The surface that this nanobody covers on its target, a DUF2285 domain-containing protein from Alphaproteobacteria, is almost entirely helical. Aromatic and aliphatic side chains lie across it, with charged residues among them. Every structure and outcome described here comes from computation, and none from measurement.

Target sequence: MSDPADVPGEHIPLDTAELTDYDRAHFKHYIMMLDGDAAGASWQEIMRIVFQVDPDADPARCKRRFDAHLSRARWMTRKGYKQLLDEHR

Starting nanobody: QVQLQESGGGLVQAGGSLRLSCAASGSISSFLVIGWYRQAPGKQRELVAHSLSGGTKGYADSVKGRFTISRDNAKNTVYLQMNSLKPEDTAVYYCNAILTDDSNTLLFYWGQGTQVTVSS

Predicted starting complex, target first:
Amino acid sequence: MSDPADVPGEHIPLDTAELTDYDRAHFKHYIMMLDGDAAGASWQEIMRIVFQVDPDADPARCKRRFDAHLSRARWMTRKGYKQLLDEHR
Amino acid sequence: QVQLQESGGGLVQAGGSLRLSCAASGSISSFLVIGWYRQAPGKQRELVAHSLSGGTKGYADSVKGRFTISRDNAKNTVYLQMNSLKPEDTAVYYCNAILTDDSNTLLFYWGQGTQVTVSS
């Protein structure tokens, strides 16, 4: 499956009740974001390190991308993680 | 190839404590997520606790304040400290882990399970 990451500025996870292929491909990113956020890293630092993007190039878009991914990452720890493990029992 | 082995289950009186261990045959410092879930007879499997690679922890509402997950990277072991045990905690407890290989492909590992029985 092609990752939208190959199209700059369009990398936003779906807000859905089901685990998606985008989520499977970005599971490591989600974990790194959650750990960074809990450690007090700024959203800019998280986006720079985890997604290897320059948050200063388009800060408003980058912040929206961060917020969407962080929200999805939290859903992963509540619901998606269990779905992921159940698929690989 | 990683193997997970649970230990520490047993029979305990309500209000008592147990500490479960999950020993890994490889380094747990590379695990993205490691955690515990349980399955009671006739019930759905329930995620109990997890630990993210950076130390962030999460718990099911039913065990918050009573159970604590922890990691000892030097011993390649994850623990679940279970206090104030209730008969409802009776289940087989499984250790599980997710990590990536060199190609960032997700790899999934499960233990065989350890029985916890809480008598009233």

Residues are numbered sequentially along each chain, without an antibody numbering scheme. All substitutions are in the binder, and each round is compared with the parent sequence, the best design up to that point.

## Round 1: positions 57 and 108

Lysine 57 to threonine, in CDR2, accompanies phenylalanine 108 to valine, in CDR3. Lys57 has no stable contact, while Phe108 rests on target Leu84 and His88. The modelled interaction gets stronger, and the variant becomes the parent sequence.

Thr57 stays clear of the target, and Val108 meets target Leu85 and His88. Binder Leu52 and Leu106 pick up target Asp35 and Arg24 respectively, though binder Asn104 loses its hydrogen bond to Lys28. The smaller valine may let the loops settle, but either substitution could be responsible.

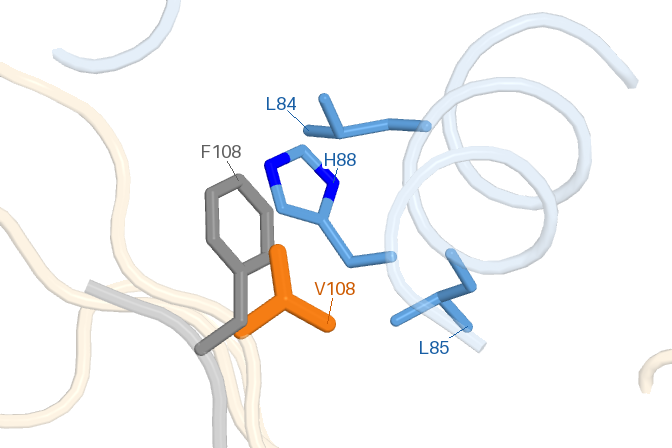
Phenylalanine 108 to valine, with the old side chain in gray, the new in orange, and target Leu84, Leu85 and His88 in blue. Throughout, dashed lines are the polar contacts of just the one model drawn; the text follows the consensus of the predictions, so the two can differ.

## Round 2: positions 35 and 54

The substitutions are glycine 35 to tryptophan, in CDR1, and glycine 54 to tyrosine, in CDR2. Gly35 grazes target Tyr81, and the Gly54 backbone hydrogen-bonds to target Asp35. The variant scores far below the parent sequence.

Trp35 reaches Tyr81 and Leu85, and Tyr54 lies against Asp35 with the backbone bond intact. However, binder Val33 loses target Ile31 and Tyr81. The added rings probably disturb existing packing.

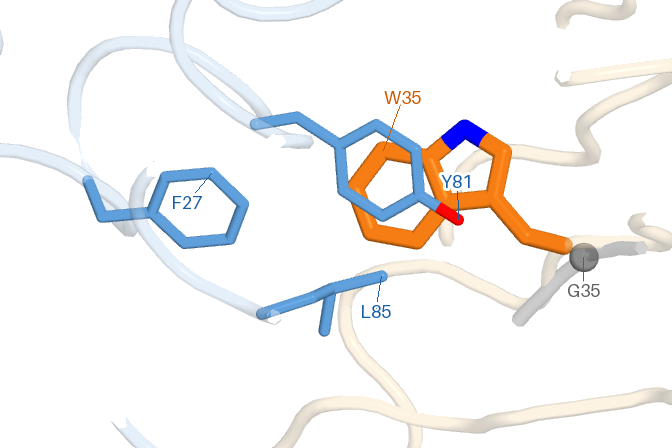
Glycine 35 to tryptophan, near target Phe27, Tyr81 and Leu85.

## Round 3: positions 35 and 106

Glycine 35 to lysine is paired with leucine 106 to glycine. Gly35 borders target Tyr81, while Leu106, in CDR3, covers target Arg24, Phe27 and Leu84. The modelled interaction gets much weaker.

No reliable pose emerges. Plausibly, lysine brings bulk and charge into a tight spot, while glycine leaves a hydrophobic patch uncovered.

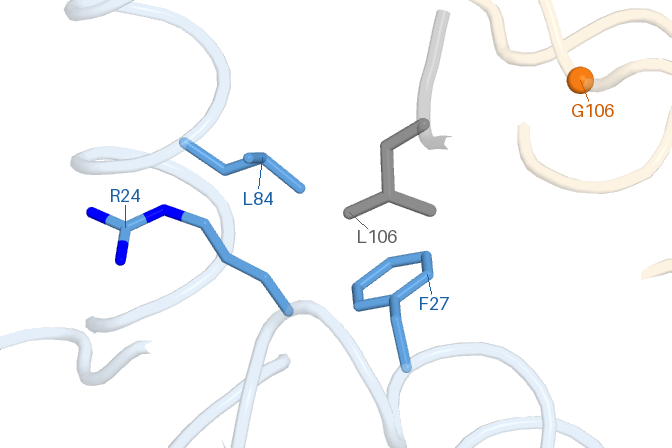
Leucine 106 to glycine, overlaid on the earlier pose with target Arg24, Phe27 and Leu84.

## Round 4: positions 52 and 96

This round combines leucine 52 to glutamine with asparagine 96 to histidine. Leu52, in CDR2, lies on target Ile31, Leu34 and Asp35. Asn96, in CDR3, hydrogen-bonds to target Tyr81 and touches Leu85. The pair scores well below the parent sequence.

The variant cannot be placed with confidence. Glutamine may be too polar for its aliphatic neighbours, and histidine may not reproduce the asparagine's bonding geometry.

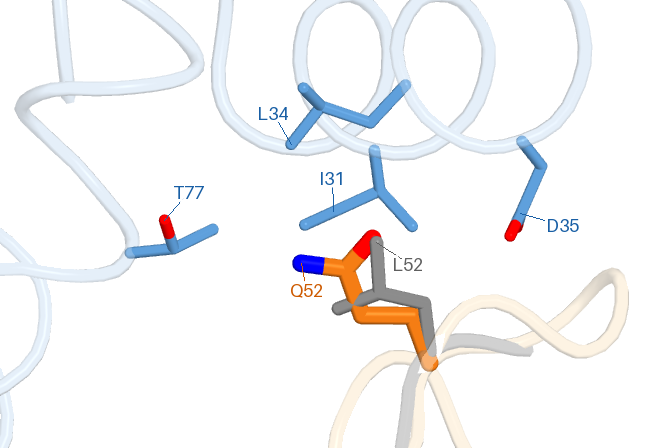
Leucine 52 to glutamine, overlaid on the earlier pose with target Ile31, Leu34, Asp35 and Thr77.

## Round 5: positions 52 and 98

Here leucine 52 to proline joins isoleucine 98 to leucine. Leu52 contacts target Ile31, Leu34 and Asp35, and Ile98, in CDR3, sits among target Phe27, Tyr81, Leu84 and Leu85. A large drop in modelled strength follows.

The binder shifts. Pro52 trades the leucine's partners for target Thr77, and binder Leu32, Val33 and Leu98 all lose target Phe27. New hydrogen bonds to target Tyr81 and Lys28 apparently cannot compensate. Proline's rigid backbone or the altered branching at 98 could drive the movement.

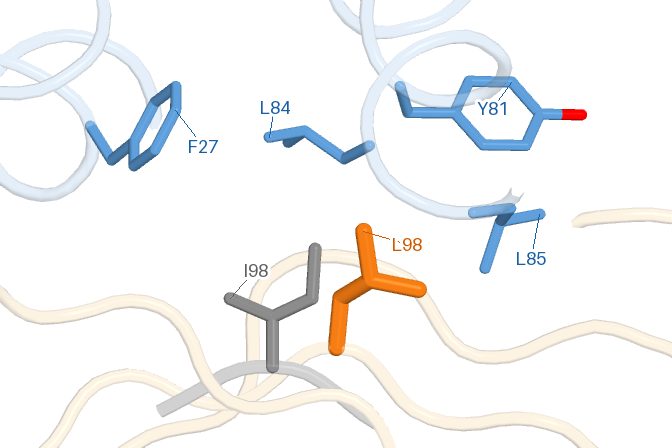
Isoleucine 98 to leucine, with target Phe27, Tyr81, Leu84 and Leu85.

## Round 6: positions 34 and 50

Isoleucine 34 to tryptophan, in CDR1, comes with histidine 50 to leucine, in CDR2. Ile34 only brushes target Tyr81, while His50 rests against Thr77 and Tyr81. The modelled interaction becomes far weaker.

Both new residues keep those contacts, but binder Leu52, Leu106 and Trp110 lose target Asp35, Arg24 and Arg89 respectively. Position 34 probably faces the nanobody's core, where a large ring could distort the binding face. Losing the polar histidine may also matter.

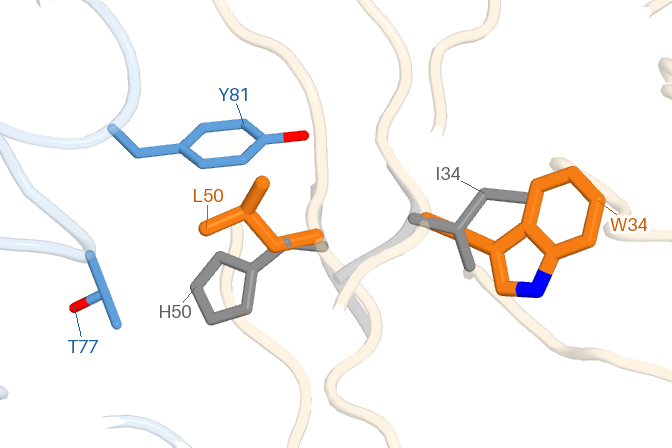
Histidine 50 to leucine and isoleucine 34 to tryptophan, with target Thr77 and Tyr81.

## Round 7: positions 52 and 54

Both substitutions fall in CDR2: leucine 52 to isoleucine and glycine 54 to asparagine. Leu52 covers target Ile31, Leu34 and Asp35, and Gly54 bonds to Asp35 through its backbone. This variant scores far below the parent sequence.

Its placement is uncertain. Isoleucine is as hydrophobic as leucine, which suggests that shape matters at 52, that the turn needs glycine at 54, or both.

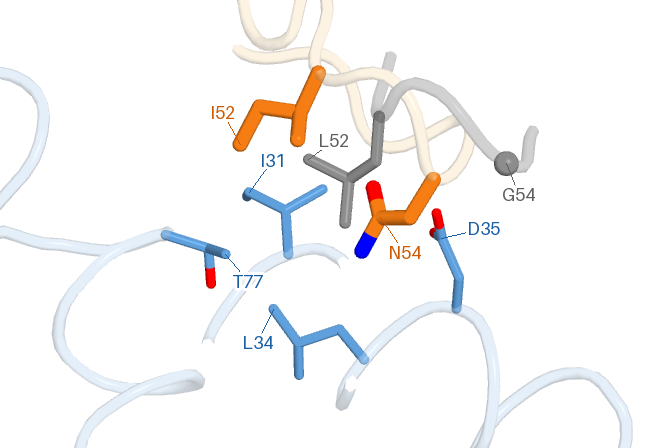
Leucine 52 to isoleucine and glycine 54 to asparagine, with target Ile31, Leu34, Asp35 and Thr77.

## Round 8: positions 54 and 104

Glycine 54 to valine is tested with asparagine 104 to leucine. Gly54 holds target Asp35 by a backbone hydrogen bond, and Asn104, in CDR3, skims target Ala25. The modelled interaction weakens sharply.

Leu104 reaches target Lys28. Val54 touches Asp35 without the hydrogen bond, and nearby binder His50 and Leu52 lose target Thr77 and Asp35. Valine may be unable to adopt the backbone shape that glycine allows.

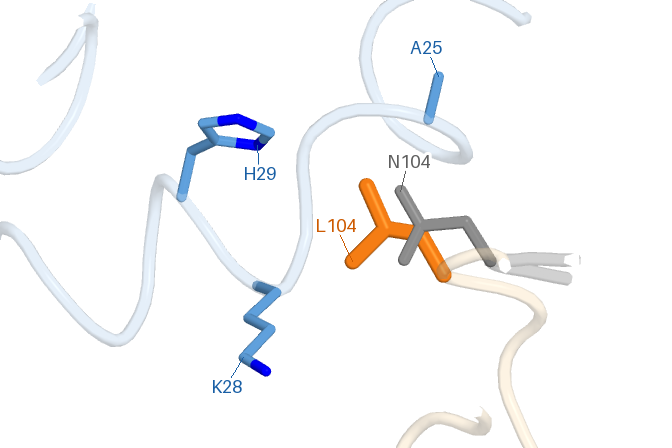
Asparagine 104 to leucine, with target Ala25, Lys28 and His29.

## Round 9: positions 54 and 106

The pair is glycine 54 to serine and leucine 106 to phenylalanine. Gly54 bonds to target Asp35, while Leu106 spans target Arg24, Phe27 and Leu84. The result scores far below the parent sequence.

No dependable complex is predicted. Even a small side chain may upset the CDR2 turn, or the flat ring may fit poorly in leucine's place.

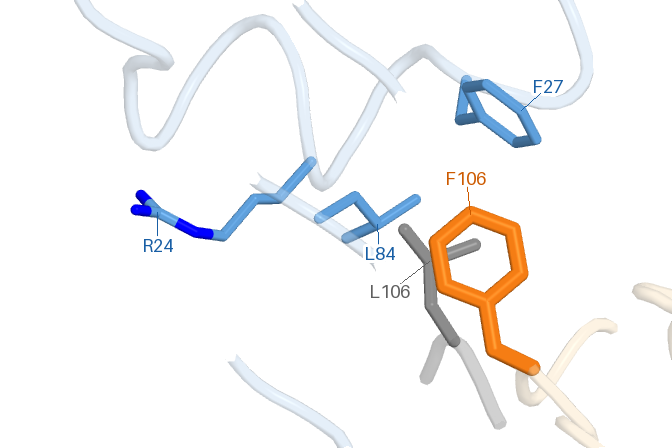
Leucine 106 to phenylalanine, with target Arg24, Phe27 and Leu84.

## Round 10: positions 53 and 98

Serine 53 to isoleucine, in CDR2, is combined with isoleucine 98 to valine. In the parent sequence, Ser53 lightly touches target Ile31 and Asp35, and Ile98 contacts target Phe27, Tyr81, Leu84 and Leu85. The variant scores above the parent sequence and replaces it.

Ile53 remains marginal, while Val98 gives up Leu85 and keeps the rest. The contacts do not explain the gain, although valine preserves isoleucine's branching near the backbone and may fit more easily.

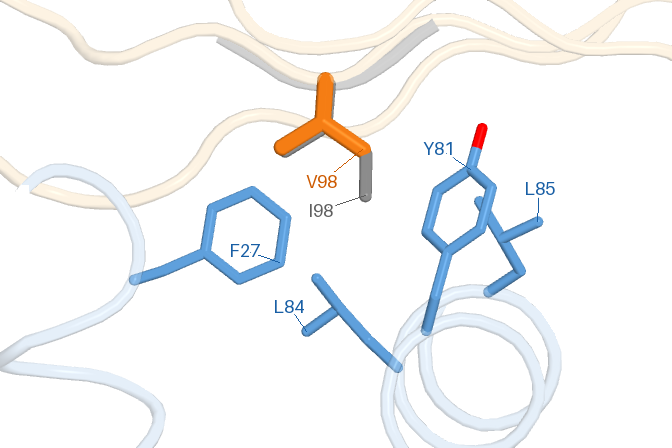
Isoleucine 98 to valine, with target Phe27, Tyr81, Leu84 and Leu85.

## Round 11: positions 102 and 106

CDR3 receives aspartate 102 to glutamate and leucine 106 to proline. Asp102 has no regular partner, whereas Leu106 lies on target Arg24, Phe27 and Leu84. The modelled interaction gets weaker.

Glu102 stays free and Pro106 keeps the leucine's partners, but framework residues Tyr37 and Leu47 lose target Lys82 and Tyr81. Proline may reshape the loop and tilt the binder.

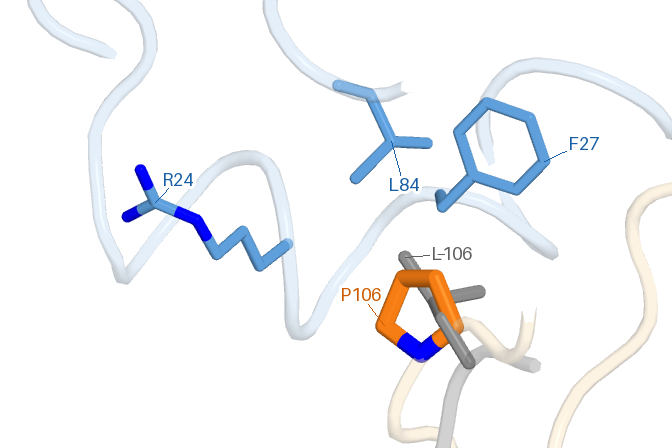
Leucine 106 to proline, with target Arg24, Phe27 and Leu84.

## Round 12: positions 34 and 99

Isoleucine 34 to valine accompanies leucine 99 to serine, in CDR3. Ile34 grazes target Tyr81, and Leu99 makes no lasting contact. The modelled interaction strengthens, so both substitutions enter the parent sequence.

The contacts are unchanged and offer no explanation. The effect may lie within the nanobody: a compact residue at 34 could ease core packing, consistent with the tryptophan result in round 6.

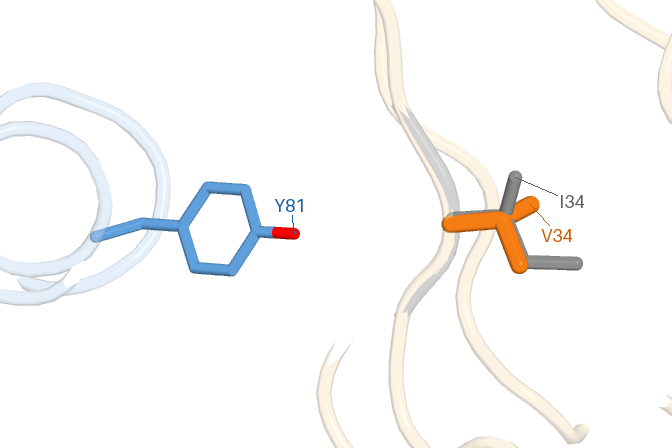
Isoleucine 34 to valine, beside target Tyr81.

## Round 13: positions 98 and 106

Valine 98 to isoleucine, a reversion, is paired with leucine 106 to alanine. Both existing residues contact target Phe27 and Leu84, with Val98 also meeting Tyr81 and Leu106 meeting Arg24. The variant scores far below the parent sequence.

Ile98 regains target Leu85, but Ala106 loses the leucine's partners and only brushes target His88. Since earlier parent sequences carried Ile98, the short alanine is the likelier cause.

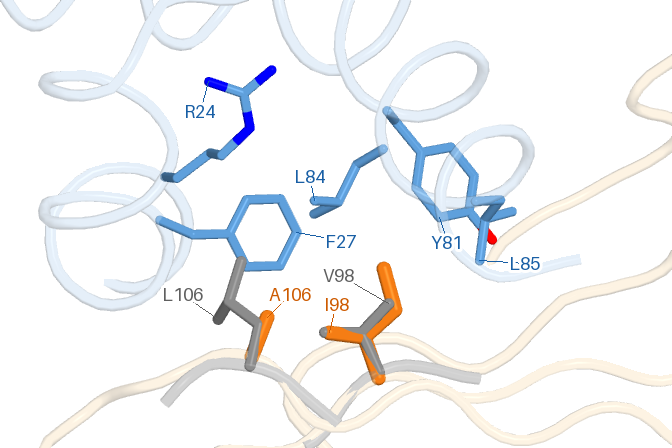
Valine 98 to isoleucine and leucine 106 to alanine, with target Arg24, Phe27, Tyr81, Leu84 and Leu85.

## Round 14: positions 30 and 102

The substitutions are serine 30 to aspartate, in CDR1, and aspartate 102 to glutamate. Neither original residue consistently touches the target. The modelled interaction is essentially unchanged, and the parent sequence stays.

The new acidic side chains also find no partner. Glu102 thus seems tolerated, which points to the proline as the problem in round 11.

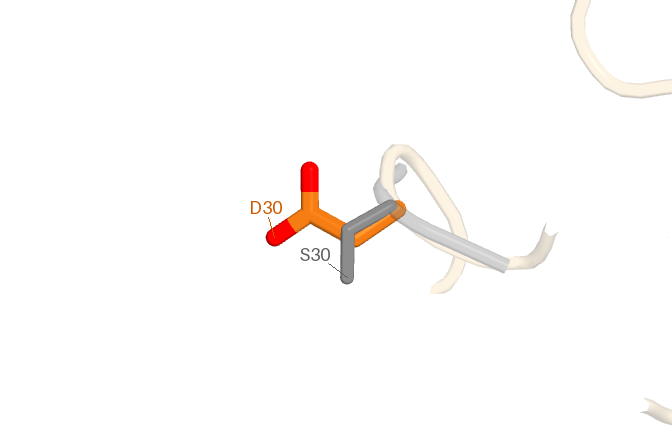
Serine 30 to aspartate, with no target residue close enough to draw.

## Round 15: positions 35 and 97

Glycine 35 to tyrosine joins alanine 97 to phenylalanine, in CDR3. Both small residues sit at the edge of target Tyr81. The pair scores below the parent sequence.

Tyr35 contacts Tyr81 and Leu85, while Phe97 has no stable partner. Binder Val33 loses Tyr81, as in round 2, and binder Asn96 loses its hydrogen bond to it. Bulk at 35 seems to take space that Tyr81 needs, though Phe97 may contribute.

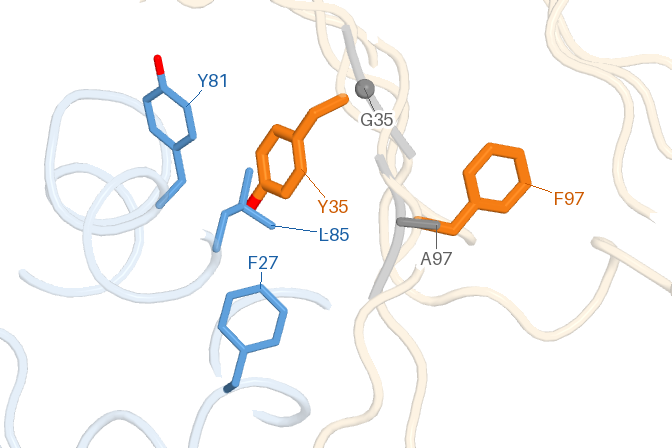
Glycine 35 to tyrosine and alanine 97 to phenylalanine, with target Phe27, Tyr81 and Leu85.

## Round 16: positions 96 and 106

Asparagine 96 to tyrosine comes with leucine 106 to tryptophan. Asn96 bonds to target Tyr81 and touches Leu85, and Leu106 covers target Arg24, Phe27 and Leu84. The modelled interaction gets much weaker.

Trp106 retains those partners, while Tyr96 keeps Leu85 but forfeits the hydrogen bond. That loss, or crowding by either ring, is the probable reason.

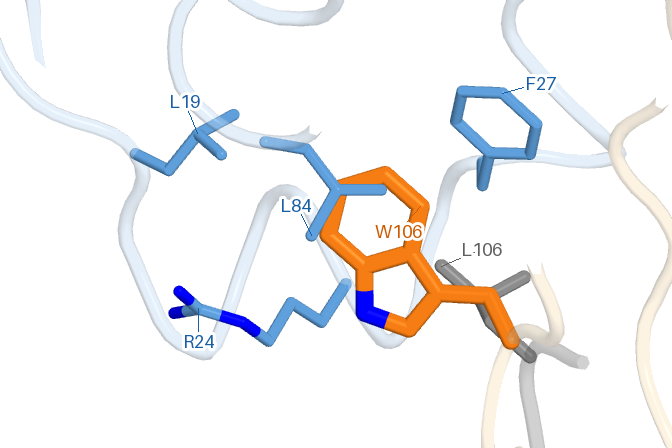
Leucine 106 to tryptophan, with target Leu19, Arg24, Phe27 and Leu84.

## What the predictions favor

The best design comes from round 12 and carries Val34, Ile53, Thr57, Val98, Ser99 and Val108. It scores far above the starting nanobody, and its interface is predicted with confidence.

Final sequence: QVQLQESGGGLVQAGGSLRLSCAASGSISSFLVVGWYRQAPGKQRELVAHSLIGGTTGYADSVKGRFTISRDNAKNTVYLQMNSLKPEDTAVYYCNAVSTDDSNTLLVYWGQGTQVTVSS

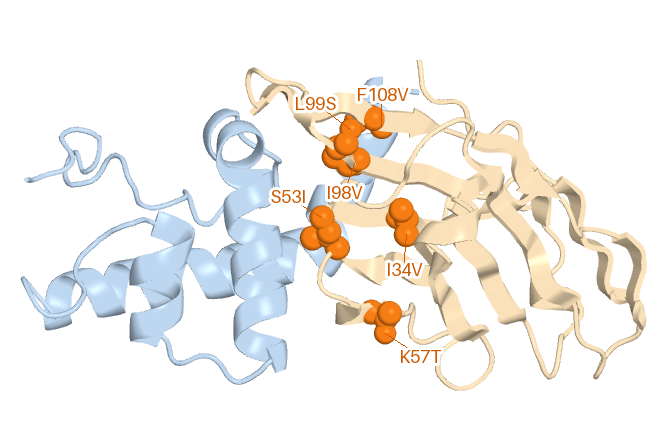
The final complex, with the target in pale blue, the binder in pale orange and the substituted side chains as orange spheres.

The predictions favor modest aliphatic side chains over the target's hydrophobic surface. Binder Leu32, Val33, Val98 and Leu106 surround target Phe27, Leu52 covers target Ile31 and Leu34, and Val108 meets target Leu85 and His88. The framework contributes too, with Leu47 on target Tyr81 and both Tyr37 and Trp110 on Leu85.

Polar groups anchor this packing. Binder Asn96 hydrogen-bonds to target Tyr81, the Gly54 backbone and Thr56 bond to target Asp35, and Arg45 forms a salt bridge with target Asp86, despite lying near the like-charged Arg89.

Because substitutions came in pairs, individual preferences remain inferences. Still, every variant that replaces binder Gly35, Leu52, Gly54, Asn96 or Leu106 scores below its parent sequence. The predictions therefore favor keeping those residues, using compact branched side chains at 34, 98 and 108, and avoiding prolines or bulky rings that disturb the existing fit.